A phenylalanine on a helix of the target, met by both the framework and CDR2 of a nanobody, marks this binding site. The target is an Immunity protein 35 domain-containing protein from Nocardioides. All structures here are computed models, and all outcomes are predictions drawn from them.

Target: MDVDDARRIAEAELARWNRALTPNRLKDPHATSPDADDEVVVTDIETHSRAWILHFASRRWVRTRAFSDQLVGTCPLVVEKETGSLHKYGSGEYAEFSMWLDETTQ

Starting nanobody: EVQLQASGGGLVQPGGSLRLSCAASGISKIIYQMSWYRQAPGKQREVVATIRGRRMKAYQDSVEGRFTISRDMAKNTVYLQMNSLKPEDTAVYFCNAIPLFNPDEGYWGQGTQVTVSS

Computed backbone of the complex, before any changes:
């Protein structure tokens, strides 16, 4: 698989997250729809020997680049080159995959 | 064992420039984020600039436009170009590296003193 396939896999996952967004009533107590600026998009892709690392950020940060708009407590998506398997923080296989990826790095 | 070595601090007049660097060695993990923090006397340590991956840069408001963070992925090194320095930038500067998949685990460097004074 190539980087375009990995991007499509990651974008499909982010699309699921974006569809699950809820109105931010702390910001606007009368909000009835999610803020489009809270949607996340792929912003950078790193290539490693066995995986692609797909970074993402909110649309707000893409526009502003402000530190206060940067996502907190997030990790990038990882796609295996061989299998196309998607890994994200909190998956049941996290510890084993993390060790495997670290062993294959530089 | 992971070693972060921060360097490039010094004494500089207001309006001057310094370039900090922090090389990471012994890290077998993919590094998701590198950051610069600073701590002035009597104050809490605060984040100054962050770079995620290769290009996702963010800055504290007080330094935006004056400081530039960058990273050499091959050398596993983070830089902070500090221009138009002010006395309020006086602090010990620290680098930090956070590995992929483990945002609560991080590696800290030894600090380097930056003093801005006439």
């Amino acid at each position: 698989m190539d980087v375009d396939d990995a991007r499509r896999i990651a974008e499909a996952e982010l699309a699921r997250w974006n569809r699950a967004l809820t109105p931010n009533r702390l910001k606007d107590p009368h909000a009835t729809s999610p803020d489009a600026d809270d949607e996340v998009v792929v912003t950078d892709i790193e290539t490693h020997s066995r995986a692609w690392i797909l970074h993402f950020a909110s649309r707000r940060w893409v526009r502003t680049r402000a530190f206060s708009d940067q996502l907190v407590g997030t990790c990038p998506l990882v796609v295996e080159k061989e299998t196309g398997s998607l890994h994200k923080y909190g998956s049941g296989e996290y510890a084993e995959f993390s060790m495997w990826l670290d062993e294959t790095t530089q | 064992e992971v070693q972060l070595q921060a360097s490039g601090g010094g004494l500089v007049q207001p309006g001057g420039s310094l370039r900090l660097s922090c090389a990471a060695s012994g890290i077998s993990k993919i590094i998701y984020q590198m950051s610069w923090y600073r701590q002035a006397p009597g104050k809490q340590r605060e984040v100054v600039a962050t770079i995620r991956g290769r290009r996702m840069k963010a800055y504290q408001d007080s330094v935006e436009g004056r400081f530039t963070i960058s990273r050499d992925m091959a050398k596993n090194t983070v830089y902070l170009q500090m221009n138009s320095l002010k006395p309020e930038d006086t602090a010990v500067y620290f680098c930090n590296a956070i590995p992929l998949f483990n945002p609560d685990e991080g590696y800290w460097g030894q600090g380097t003193q930056v003093t801005v004074s006439s």

Numbering is sequential along each chain, and residues are the binder's unless marked as the target's. The starting nanobody is the first working design.

## Mutant 1

Q: Would ordering S28K/K57P give me a better binder than I have now?

A: No, it is predicted to be far worse. Ser28 in CDR1 grazes target Asp102 and Thr105, and Lys57 in CDR2 grazes target Trp61 and Arg65. The mutant cannot be placed reliably. Such slight contacts explain little, though proline may distort the backbone.

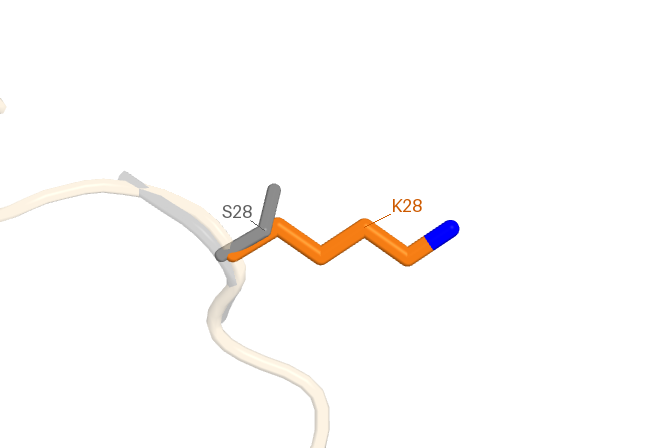
S28K on the earlier pose, old side chain gray and new orange; target residues, blue elsewhere, are too distant to draw. Dashes in these pictures mark polar contacts in a single prediction; the discussion ignores those that don't recur across predictions.

## Mutant 2

Q: Please excuse the basic question, but what does K29R/Y32L do to affinity?

A: It sharply reduces predicted affinity. In CDR1, Lys29 rests against target Asp102, which Arg29 hydrogen-bonds through its backbone. Leu32 keeps Tyr32's contact with target Pro76 but loses target His55 and the hydrogen bond to target Thr74's backbone, which leucine's side chain cannot make. Arg52 also releases target Gln70 and Leu71.

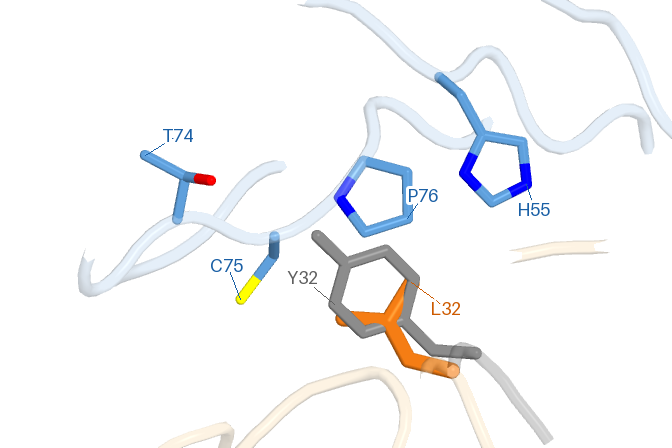
Y32L beside target His55, Thr74 and Pro76.

## Mutant 3

Q: Is A58D/F101Y predicted to bind more strongly?

A: No, it appears much weaker, with no dependable pose. Ala58 in CDR2 leans on target Phe67, while Phe101 in CDR3 nestles among target Val78, Tyr94, Phe97 and Ser98. An added charge or hydroxyl may suit these largely nonpolar surroundings poorly.

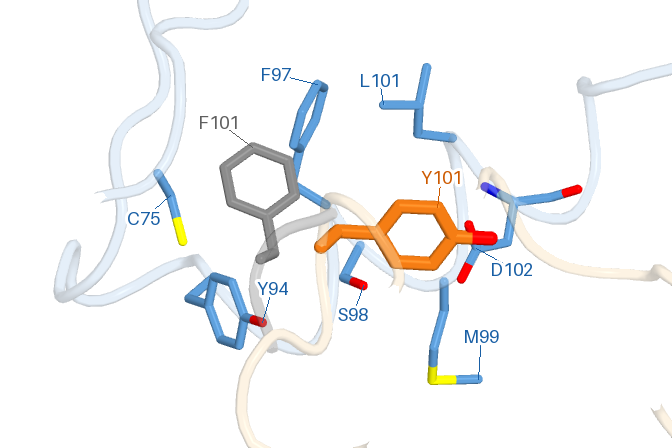
F101Y on the earlier pose, near target Tyr94, Phe97 and Ser98.

## Mutant 4

Q: Would you expect Y59H/F101L to help engage the target?

A: No, it should hinder engagement greatly. Tyr59 in CDR2 only brushes target Phe67, so losing Phe101's ring beside the target's aromatics is a plausible cause, but the mutant's placement is too uncertain to tell.

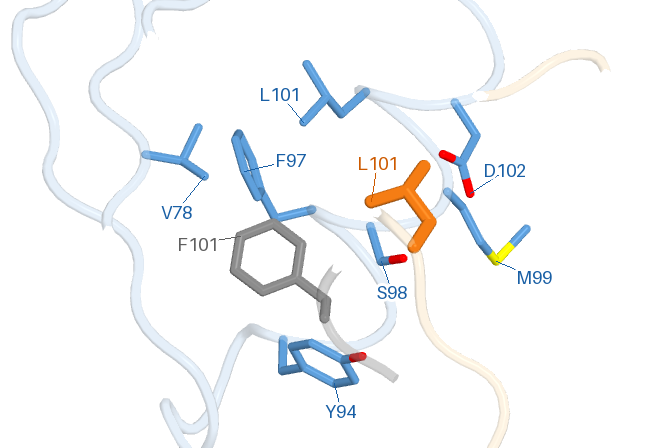
F101L on the earlier pose, near target Val78, Tyr94 and Phe97.

## Mutant 5

Q: Does G53P/R54K hurt binding?

A: Yes, predicted binding suffers badly, and no clear pose emerges. In CDR2, Gly53 skims target Asp44, Glu46 and His55, and Arg54's backbone hydrogen-bonds to target Asp44. Lysine preserves the charge, so proline's rigidity seems the likelier problem.

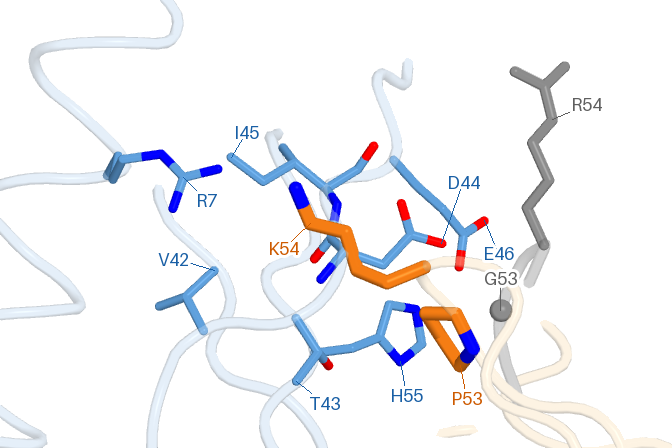
G53P/R54K on the earlier pose, near target Asp44, Glu46 and His55.

## Mutant 6

Q: Would ordering S28A/Y32F get me a better binder?

A: No, a far worse one is predicted, with an uncertain pose. Both changes remove a hydroxyl. Ser28 makes little contact, whereas Tyr32 hydrogen-bonds to target Thr74's backbone, so that loss may matter more.

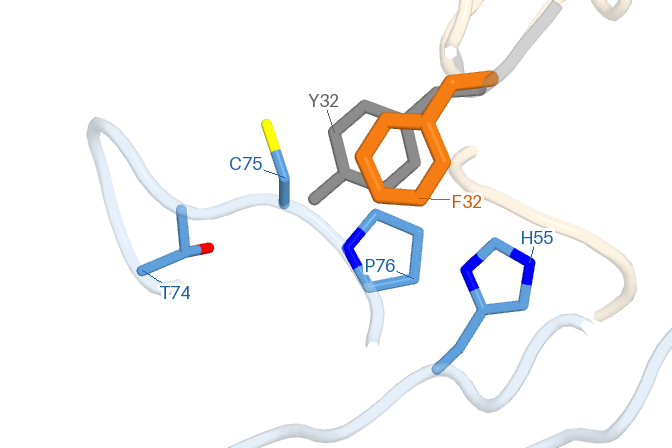
Y32F on the earlier pose, near target His55, Thr74 and Pro76.

## Mutant 7

Q: What does Y32L/Y59F do to affinity?

A: Predicted affinity falls steeply, and the pose is unresolved. Tyr59 is marginal against target Phe67. Leu32 again has no polar group to offer target Thr74, which may explain the fall.

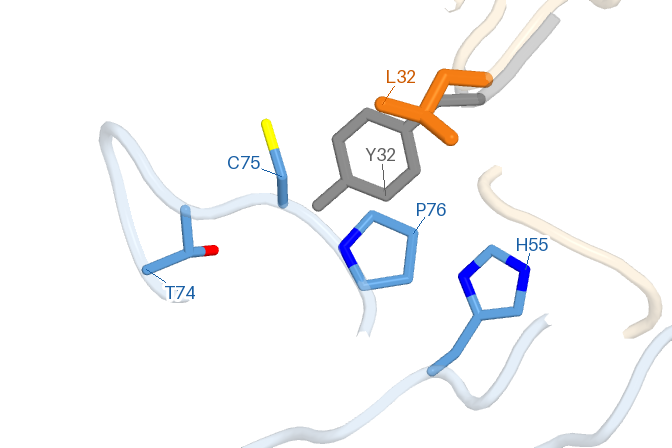
Y32L on the earlier pose, near target His55, Thr74 and Pro76.

## Mutant 8

Q: Is K57V/Y59F predicted to bind more strongly?

A: No, it appears far weaker and has no reliable placement. Lys57 only skirts target Trp61 and Arg65, as Tyr59 does target Phe67, so the contacts do not explain this.

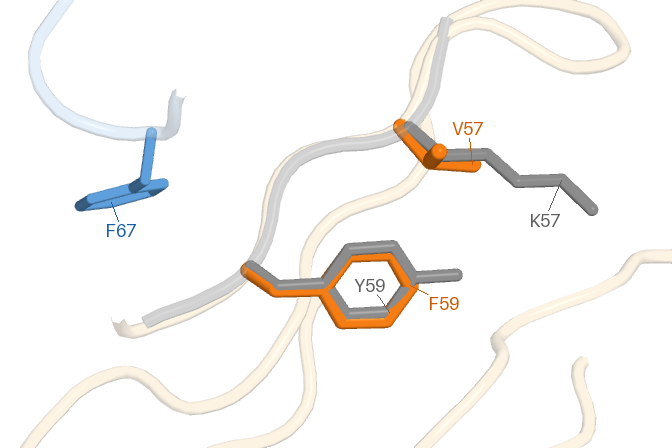
K57V/Y59F on the earlier pose, near target Phe67.

## Mutant 9

Q: Would you expect K29R/K57P to help engagement?

A: No, it should be a major hindrance. Arginine retains Lys29's charge beside target Asp102, while proline at the lightly contacting position 57 may again strain CDR2. Without a trustworthy pose, neither can be singled out.

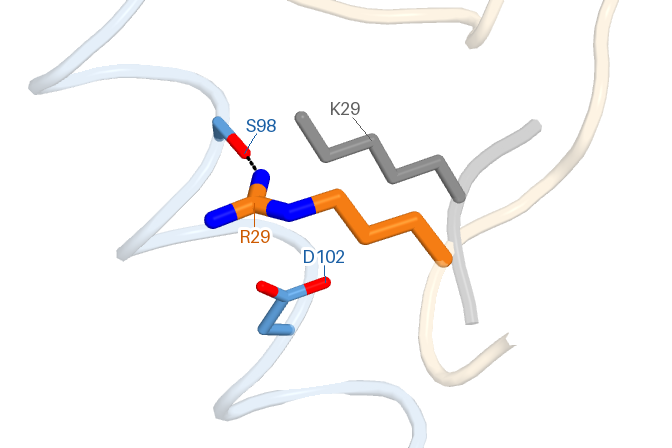
K29R beside target Ser98 and Asp102.

## Mutant 10

Q: Does K29R/F101H hurt binding?

A: Yes, modelled binding is much worse, and the pose is unclear. Histidine is smaller and more polar than Phe101, perhaps a poor match for target Val78 and Phe97. K29R, beside target Asp102, also recurs in losing mutants and may share the blame.

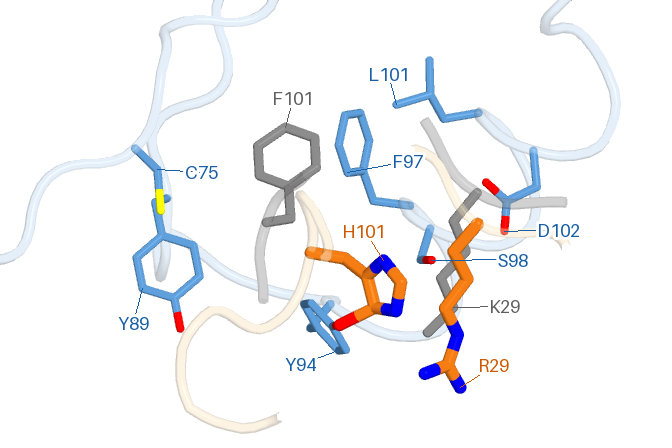
K29R/F101H with target Tyr94, Phe97 and Asp102.

## Mutant 11

Q: Would ordering Y32N/R55K give me a better binder?

A: Yes, a better one is predicted, and it becomes the working design. Asn32 gives up target His55 but keeps target Pro76 and the bond to target Thr74's backbone, suggesting that polarity matters more here than a ring. In CDR2, Lys55 settles against acidic target Asp44, which Arg55 hardly reaches.

Elsewhere, Ser28 gains contact with target Ser98 and Met99, bonding to the former's backbone, while Phe101 loses its backbone bond to target Tyr94. Neither change can be credited alone.

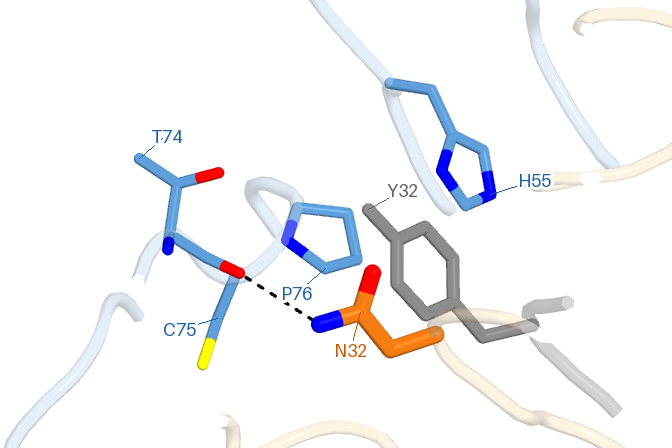
Y32N beside target His55, Thr74 and Pro76.

## Mutant 12

Q: A basic question, but what does G53P/P103H do to affinity?

A: It greatly reduces predicted affinity, leaving no settled pose. Pro103 in CDR3 lies against target Gly73, Thr74, Cys75 and Tyr89. Histidine may fit poorly there, or Pro53 may disturb the loop beside target His55.

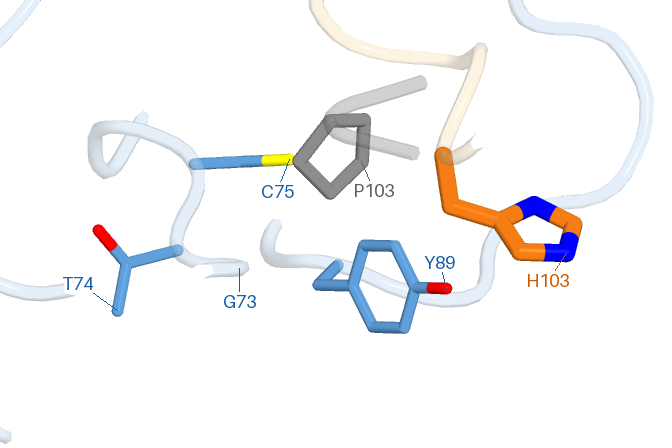
P103H on the earlier pose, near target Gly73, Thr74, Cys75 and Tyr89.

## Mutant 13

Q: Is R54E/P103F predicted to bind more strongly?

A: Yes, it appears stronger, and both changes join the working design. Glu54 loses Arg54's contact with target Glu46 but keeps the backbone bond to target Asp44, which needs no particular charge. Phe103 leaves target Gly73 and Thr74 but retains target Cys75 and Tyr89, plausible partners for a nonpolar ring.

Framework Met73 now meets target Glu46, while Ser28 lets go of target Ser98 and Met99. Either change could account for the gain.

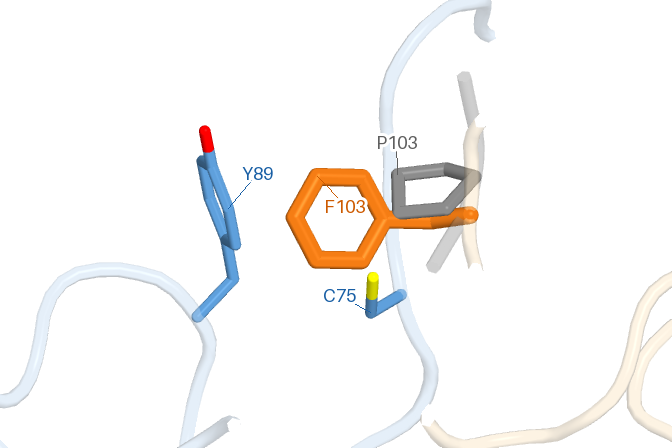
P103F near target Cys75 and Tyr89, with the old binder laid onto the new pose.

## Mutant 14

Q: Would you expect G53S/Y59R to help engagement?

A: No, it should hinder it severely, and the placement is uncertain. Gly53's backbone now hydrogen-bonds to target His55, an approach that even serine might crowd. Replacing Tyr59, at the fringe of target Phe67, could also contribute.

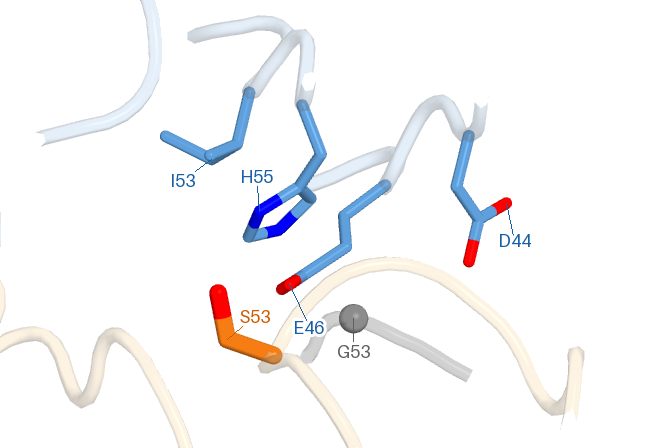
G53S on the earlier pose, near target Asp44, Glu46, Ile53 and His55.

## Mutant 15

Q: Does G53R/Y59F hurt binding?

A: Yes, predicted binding is far poorer, and the pose changes. Gly53's bond to target His55 is gone, and Arg53 lies near target Arg60, where like charges probably repel. Phe59 has no consistent contact in place of Tyr59's light touch on target Phe67.

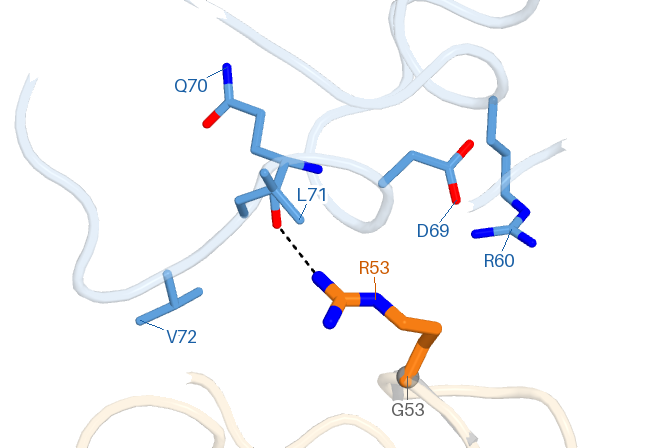
G53R near target Arg60, Asp69 and Gln70, with the old binder laid onto the new pose.

## Mutant 16

Q: Would ordering S28I/R52Y improve on what I have?

A: No, a much worse binder is predicted, without a convincing pose. Ser28 now hydrogen-bonds to target Asp102, and Arg52 in CDR2 to target Leu71's backbone. Isoleucine lacks a hydroxyl and tyrosine lacks arginine's flexible reach, so both bonds may be lost.

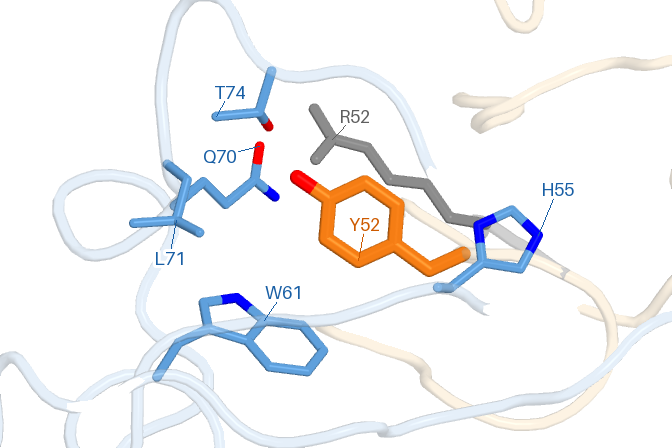
R52Y beside target Trp61, Gln70 and Leu71.

## What the predictions favor

The best design carries Y32N/R54E/R55K/P103F. It is predicted to bind better than the start, and its interface is modelled with confidence.

Final nanobody: EVQLQASGGGLVQPGGSLRLSCAASGISKIINQMSWYRQAPGKQREVVATIRGEKMKAYQDSVEGRFTISRDMAKNTVYLQMNSLKPEDTAVYFCNAIPLFNFDEGYWGQGTQVTVSS

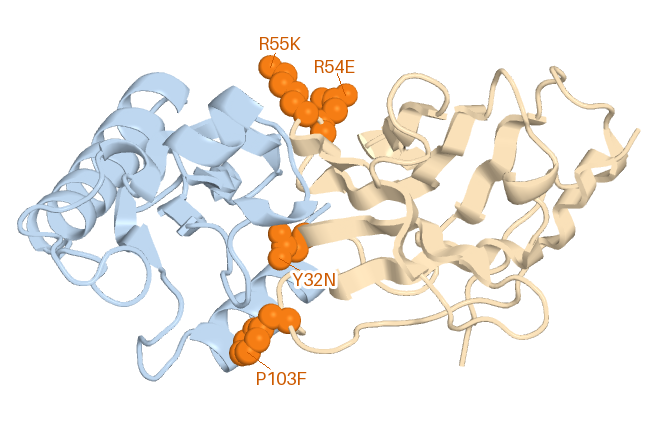
The final complex, target pale blue and binder pale orange, with changed side chains as orange spheres.

The predictions favor nonpolar side chains in CDR3: Leu100 against target Ile53, Pro76 and Val78, Phe101 now along target Ser98, Met99 and Asp102, and Phe103 on target Cys75 and Tyr89. Ile30 meets target His48, Ile53 and Leu101, Met56 reaches target His55 and Trp61, and Val47, Thr50, Ala58 and Gln60 surround target Phe67.

They also favor polar partners: Ser28 for target Asp102, Arg52 for target Leu71's backbone, and Lys55 and the Glu54 backbone for target Asp44. At position 32, asparagine or tyrosine fares better than leucine or phenylalanine, although the bond to target Thr74 is not evident in the final model.

The predictions discourage replacing Gly53 or Phe101, placing a charge at position 58, and, for less clear reasons, altering Lys29, Lys57 or Tyr59. Because every change comes paired with another, each single-position preference remains an inference.